# Nanobody substitutions at the N-terminal domain of RimO

Target, the MTTase N-terminal domain of the ribosomal protein uS12 methylthiotransferase RimO from Bacteroides fragilis: KTIDIITLGCSKNLVDSEQLMRQLEEAGYDVTHDSEKPTGEIAVINTCGFIGDAKEESINMILEFAQEKEEGNLEKLFVMGCLSERYLKELAIEIPQVDKFYGKFNWKGLLQDLGKAYH

Starting binder, a 125-residue nanobody: QVQLQESGGGLVQPGSSLRLSCAASGFTFDDYNMHWVRQAPGKGPEWVSIINDKGGLTNYATSVKGRFSISRDNPSKTLYLQMNSLRPEDSAVYYCARSPPGSILFGDDDGGGYRGQGTQVTVSS

In silico complex, binder last:
């Protein structure tokens, strides 16, 4: 029950990720932040799509973890944040390895989905 | 100025293979993720594949996965698409495309701002 949280972009995303990590720890998960490679069964990428360089960084991180999932090094991959919210349809088409996309304010939905899967 | 020039298309029978090339100039090729997109008559553009700037990360549309292989040669500034087991539904004009920085999804230029003239692939029995 180890979850990697990858936080990209600005300080606003970091605050959101820290809140998510606290909630996950309270729910009994072991949480690792900003690992370069998956360390657990679940990864959540909190994306930024505000500027071009942040979009590229976010997309490349999603692709890297999607490849890790395809290779069996990761069971579940989730993507959240403003890039996810803005480009959900396109990302779902181009990176189907992602199990679910969430918006920047829908981390409660993520917690519910994880509770159903690992209760 | 940014230039992309696709080549390698043609008329082939179902089951055939083709290798598309895309010659790039006017920008630092090594800094950009690159895509192949295709457009059949009367349809909108369809994303086919992506390869990242270093060439180690790729992904494919479900319709071509297992049959198509994207690659790049950064020293020669060339992008490739190896197309195997071609089907009539693969018939389209194929474009290589450079996303605007940070955009995989035809970005701020709707994917058309930095693409070549295209190369026609026709798969017919």
């Amino acid at each position: 029950k180890t979850i990697d949280i990858i936080t990209l972009g600005c300080s606003k995303n970091l605050v959101d990720s820290e809140q998510l990590m606290r909630q996950l720890e309270e729910a009994g998960y072991d949480v690792t932040h900003d690992s370069e490679k998956p360390t657990g069964e679940i990864a959540v990428i909190n994306t930024c799509g505000f500027i071009g360089d942040a979009k590229e960084e976010s997309i490349n991180m999603i692709l890297e973890f999607a490849q890790e999932k395809e290779e069996g090094n990761l069971e579940k991959l989730f993507v959240m944040g403003c890039l996810s919210e803005r480009y959900l349809k396109e990302l779902a088409i181009e990176i189907p390895q992602v199990d679910k996309f969430y918006g920047k304010f829908n981390w409660k939905g993520l917690l519910q989905d994880l509770g159903k899967a690992y209760h | 100025q940014v230039q992309l020039q696709e080549s390698g298309g043609g008329l082939v029978q179902p089951g055939s293979s083709l290798r598309l090339s895309c010659a790039a100039s006017g920008f630092t090729f090594d800094d950009y993720n690159m895509h192949w997109v295709r457009q059949a008559p009367g349809k909108g553009p369809e994303w086919v594949s992506i390869i990242n700037d270093k060439g180690g990360l790729t992904n494919y549309a479900t319709s071509v996965k297992g049959r198509f292989s994207i690659s790049r040669d950064n020293p020669s500034k060339t992008l490739y698409l190896q197309m195997n087991s071609l089907r009539p539904e693969d018939s389209a004009v194929y474009y290589c495309a450079r996303s605007p920085p940070g955009s995989i999804l035809f970005g701020d230029d709707d994917g058309g701002g930095y693409r070549g003239q295209g190369t026609q692939v026709t798969v017919s029995s």

The site on the target is mostly helical. It mixes hydrophobic side chains (I59, L63, Y87, I93) with many glutamates (E56, E64, E70, E90, E94), the polar N60 and Q67, and the basic K55 and R86. A loop adds I95, P96 and Q97. Residues are numbered sequentially along each chain, without an antibody numbering scheme.

All structures and outcomes here are computed predictions, untested by experiment. Each design is made from the best one so far, called the parent, and is compared with it.

1. What does N59S do in CDR2, where the binder's asparagine hydrogen-bonds to target Q97 and the backbone of target E94? It is predicted to weaken binding greatly, and the starting design remains the parent. No reliable bound structure emerges. Serine is also polar, but is probably too short to bridge the same partners.

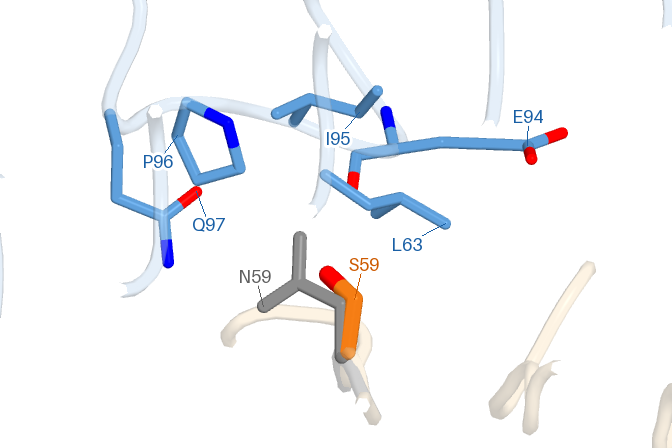
N59S laid onto the parent's pose near target L63, E94 and Q97, with the old side chain gray, the new one orange and target residues blue. The close-ups each come from a single predicted structure, whose polar contacts are dashed; the text follows the consensus of the predictions, so the two can differ.

2. In CDR2, D53 grazes target N60 and G56 grazes target Q67, so how does D53N+G56N fare? The pair is predicted to strengthen binding, and this design becomes the parent. N53 now hydrogen-bonds to target N60, while the contact at binder position 56 stays marginal. The new bond and the removal of a negative charge near an acidic surface may both help, though neither substitution is tested alone.

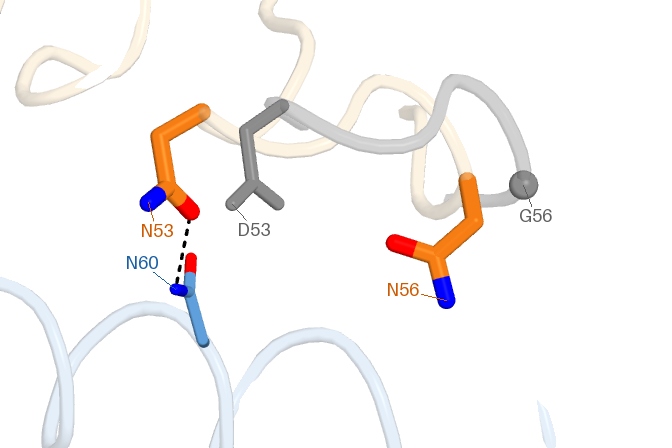
D53N+G56N with target N60.

3. What follows from P100L+F106I in CDR3, where P100 rests against target K55 and F106 has no lasting contact? Binding is predicted to strengthen, and both substitutions are carried forward. L100 lies against target I59, Y87 and E90, while I106 still finds no steady partner. Leucine covering a partly hydrophobic patch is a tempting explanation, but the gain could also come from an indirect effect of I106 on the loop.

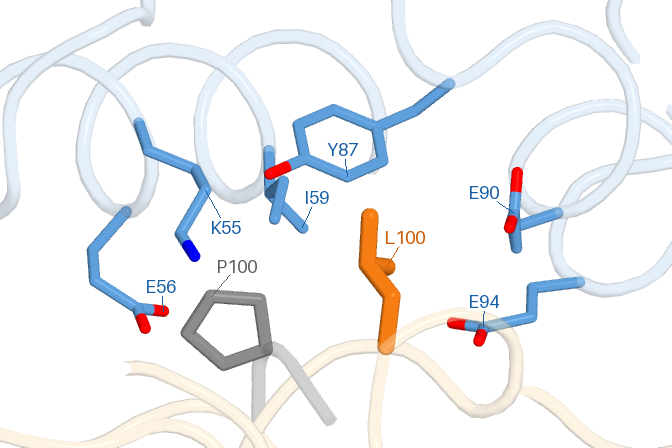
P100L among target K55, I59, Y87 and E90.

4. With binder N52 only brushing target N60, and L100 against target I59, Y87 and E90, what does N52R+L100P do? It is predicted to weaken binding, so the parent stays. R52 hydrogen-bonds to target N60 and leans on target L63, but P100 has no steady contact. The binder shifts, and its N33 loses hydrogen bonds to target E56 and N60. Making room for arginine may cause that shift, although its effect is not separated from the proline's.

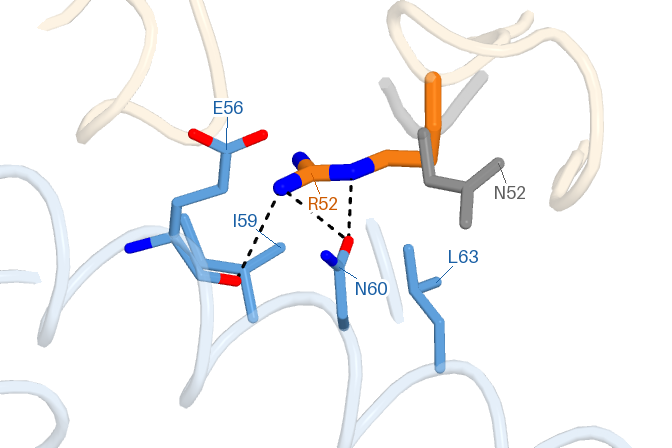
N52R with target E56, I59, N60 and L63.

5. How does H35W+L100I fare, given that H35 in CDR1 hydrogen-bonds to target E94 and L100 meets target I59, Y87 and E90? This combination is predicted to weaken binding sharply and is dropped. The binder cannot be placed with confidence, so there are no new contacts to read. A plausible cause is that tryptophan crowds the interface and breaks the histidine's bond, but the branched isoleucine may contribute.

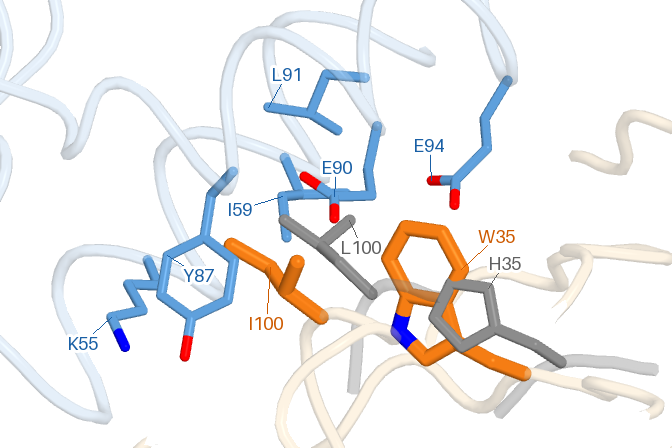
H35W+L100I with target I59, Y87, E90 and E94.

6. What happens with N33R+N53R, when N33 in CDR1 hydrogen-bonds to target E56 and N60, and N53 also bonds to that N60? Binding is predicted to weaken greatly, and the parent is kept. No dependable pose is found. Arginine might seem suited to an acidic target, but these positions probably lie too close to its surface for such long side chains. Either substitution could be responsible.

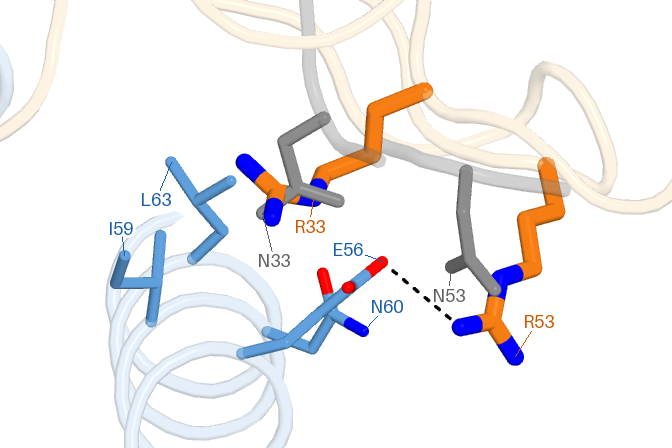
N33R+N53R with target E56, I59, N60 and L63.

7. In CDR3, P101 sits against target E94 and G102 skims target E90, so what does P101L+G102A bring? The pair is predicted to weaken binding and is not kept. L101 reaches target I59 and L91, and the backbone of A102 hydrogen-bonds to target E94. Meanwhile binder N33 loses its hold on target E56, and binder N53 its bond to target N60. The new CDR3 contacts seem to cost more elsewhere than they return.

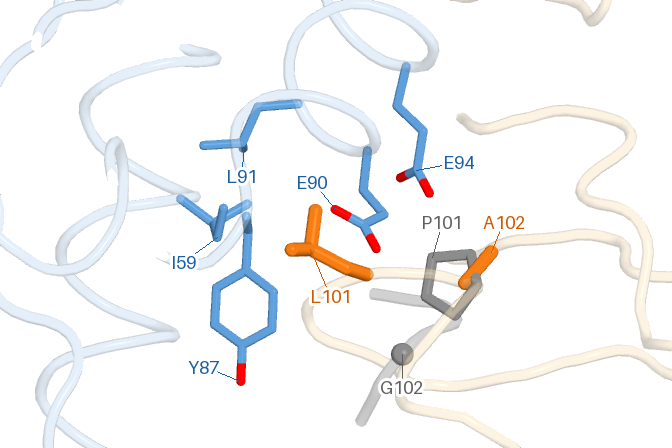
P101L+G102A near target I59, L91 and E94, with the parent laid onto the new pose.

8. What does N59I do at the binder asparagine that bonds to target Q97 and the backbone of target E94? It is predicted to weaken binding severely, leaving the parent in place. The design has no trustworthy pose. Isoleucine is close to asparagine in size, but its side chain cannot form hydrogen bonds. Together with N59S, this suggests that the position needs both the reach and the polarity of the amide.

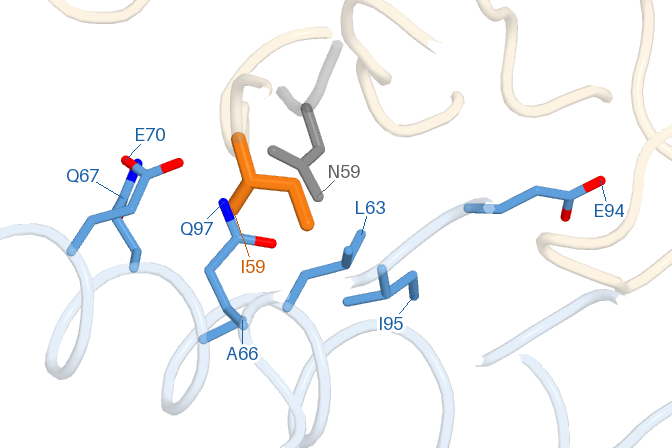
N59I with target L63, Q67, E94 and Q97.

9. Binder I50 in CDR2 lies against target L63, so how does I50Y fare? The substitution is predicted to weaken binding greatly and is discarded. Y50 still meets target L63, but the binder moves. Its I104 gains contact with target I59, L91 and E94, while its N33 loses the bonds to target E56 and N60. The larger ring probably pushes the binder out of register.

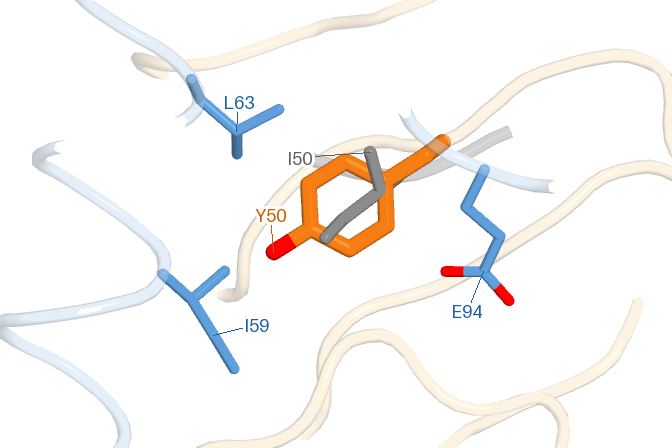
I50Y with target I59, L63 and E94.

10. What comes of D110N in CDR3, where the aspartate forms a salt bridge with target R86 and a hydrogen bond with target Y87? Binding is predicted to weaken, and D110 stays. N110 has no steady partner, although binder L100 picks up contact with target K55. Since asparagine keeps nearly the same shape, the lost charge is the likely cause.

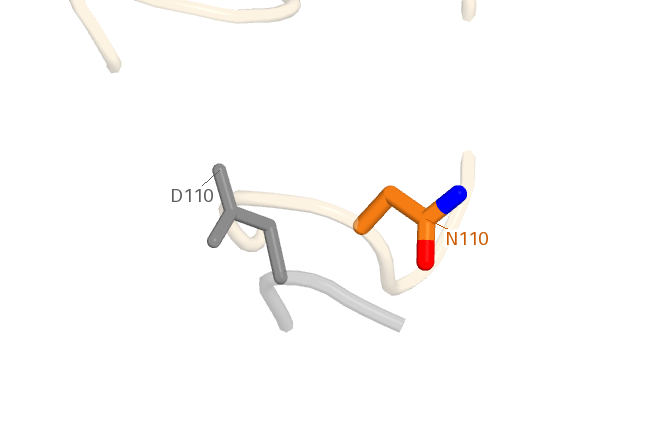
D110N with the parent laid onto the new pose and no target residue near enough to draw.

11. How does L57G fare in CDR2, where the leucine rests on target L63 and E64? It is predicted to weaken binding by a wide margin, and the parent is retained. No bound arrangement is modelled with confidence. Glycine removes the side chain that covers target L63 and may also loosen the loop.

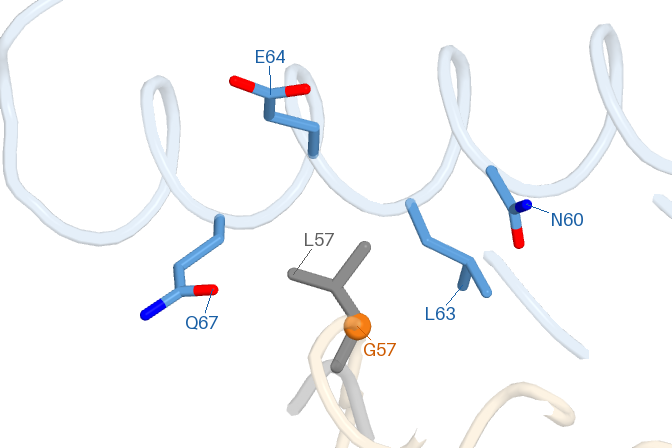
L57G with target N60, L63, E64 and Q67.

12. What does N52S change, given that binder N52 makes only glancing contact with target N60? It is predicted to strengthen binding, and the design becomes the parent. S52 touches that residue just as lightly, but binder L57 now settles against it too. The smaller side chain may let CDR2 sit closer, which would also fit the result for the design containing the bulky R52.

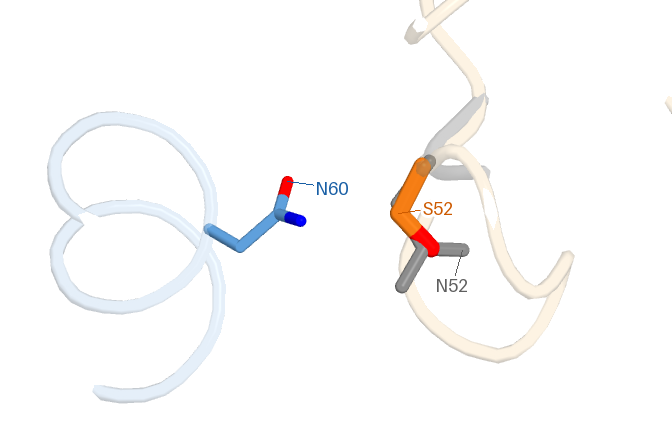
N52S with target N60.

13. With Y32 in CDR1 grazing target E56, and S103 in CDR3 lacking a steady partner, what does Y32V+S103G do? Predicted binding is about the same, so neither substitution is adopted. V32 still only grazes target E56, and G103 makes no lasting contact. Both positions appear peripheral enough to accept smaller residues.

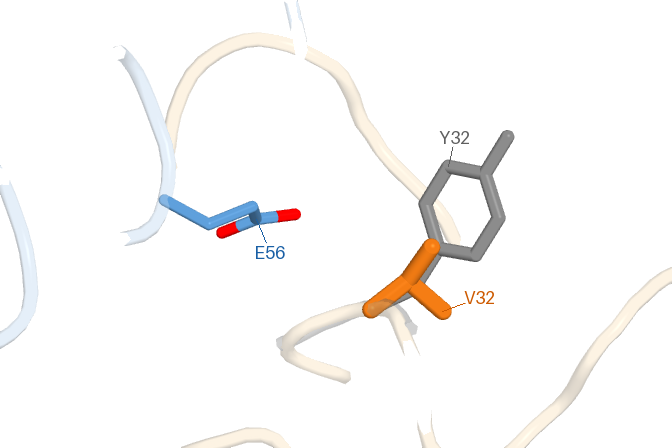
Y32V with target E56.

14. What about S103H, at the same binder serine with no steady target contact? This substitution is predicted to weaken binding greatly, and the parent stands. H103 just reaches target K55, and the pose changes. Contacts appear elsewhere, including binder P101 against target E56, but binder N33 loses its bonds to target E56 and N60. A position that contributes no contact may still lack room for a ring.

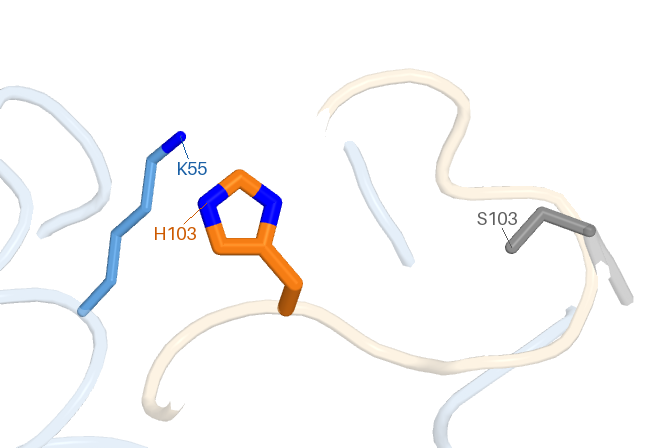
S103H near target K55, with the parent laid onto the new pose.

15. How does L100D fare, when the parent's leucine lies against target I59 and Y87? Binding is predicted to stay essentially level, and L100 is kept. D100 gives up those contacts and only brushes target K55. The leucine's packing may matter less than it appears to, or attraction to the lysine may offset its loss.

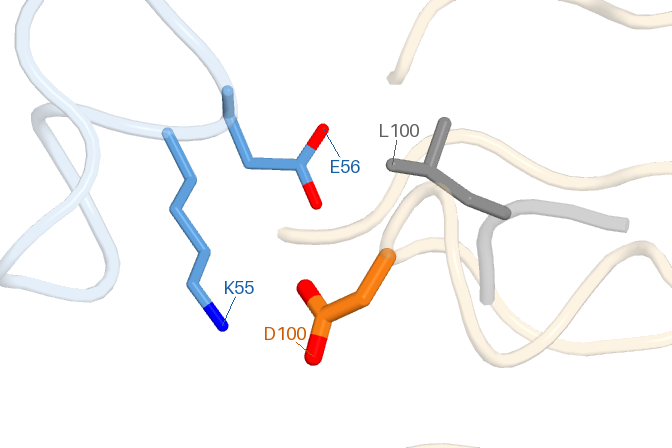
L100D near target K55 and E56, with the parent laid onto the new pose.

16. What does P101L do alone, in a parent whose P101 makes only faint contact with target E94? It is predicted to strengthen binding and is carried forward. L101 lies against target E90 and I93, and its backbone hydrogen-bonds to target E94. Leucine offers a larger hydrophobic surface and a backbone NH that proline lacks, and both probably help. This points to G102A as the problem in design 7, although the parents also differ by N52S.

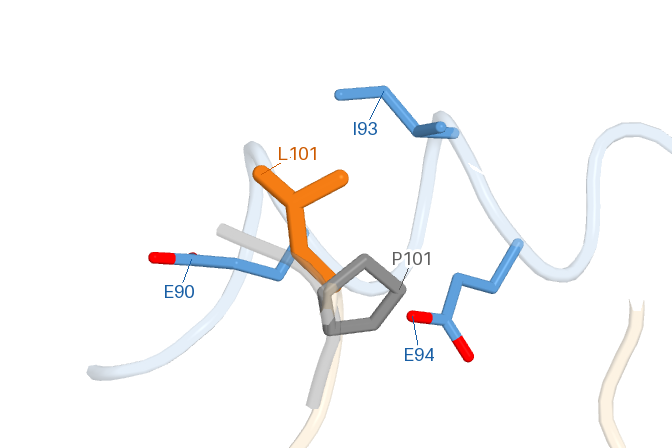
P101L with target E90, I93 and E94.

17. With binder L100 against target I59, Y87 and E90, what does the reversion L100P do? It leaves predicted binding about unchanged, and the parent is kept. P100 rests on target K55, as it does in the starting design. Position 100 therefore seems tolerant, which casts suspicion on N52R in design 4 and H35W in design 5. It also leaves the gain in design 3 without a clear explanation in the contacts.

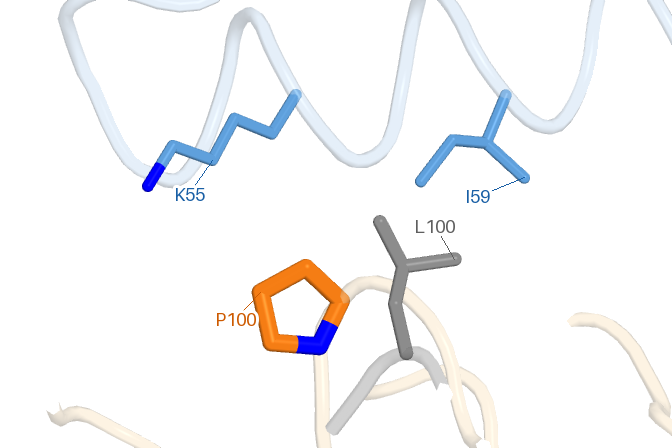
L100P near target K55 and I59, with the parent laid onto the new pose.

The best design overall is design 16, which carries N52S+D53N+G56N+P100L+P101L+F106I. Together these substitutions are predicted to strengthen binding greatly over the start.

Final sequence: QVQLQESGGGLVQPGSSLRLSCAASGFTFDDYNMHWVRQAPGKGPEWVSIISNKGNLTNYATSVKGRFSISRDNPSKTLYLQMNSLRPEDSAVYYCARSLLGSILIGDDDGGGYRGQGTQVTVSS

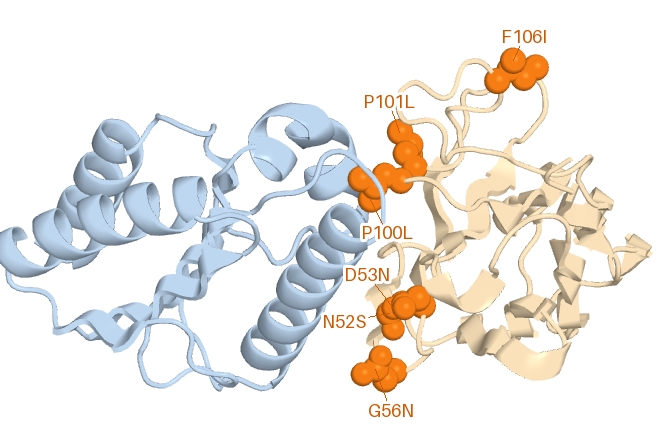
The whole final complex, with the target pale blue, the binder pale orange and the side chains that differ from the start as orange spheres.

Against this target, the predictions favor compact polar side chains placed for hydrogen bonding. Binder N33 bonds to target E56 and N60, binder N53 to target N60, binder H35 to target E94, and binder N59 to target Q97 and the E94 backbone. The evidence is most direct for N59, where neither serine nor isoleucine serves. Bonds from N33 are lost in several designs with weaker predicted binding, which suggests that they mark a well-seated binder.

The predictions also favor aliphatic side chains on the target's hydrophobic spots: binder I50 and L57 on target L63, and binder L101 on target I93, with its backbone free to bond to target E94. From the framework, W47 meets target I93 and E94, and K65 pairs with target E70, though neither binder residue is varied. Despite the site's acidity, a negative charge is preferred at binder position 110, whose partner is target R86 in an earlier parent and target K55 in the final design.

A small residue suits binder position 52, while position 100 accepts leucine, proline or aspartate. The predictions argue against stripping the side chain from binder position 57 and against rings at 50 or 103. With less certainty, because the substitutions come in pairs, they also argue against arginine at 33, 52 or 53, tryptophan at 35 and alanine at 102. Added bulk is disfavored when its new contacts come at the expense of the hydrogen bonds to target E56 and N60.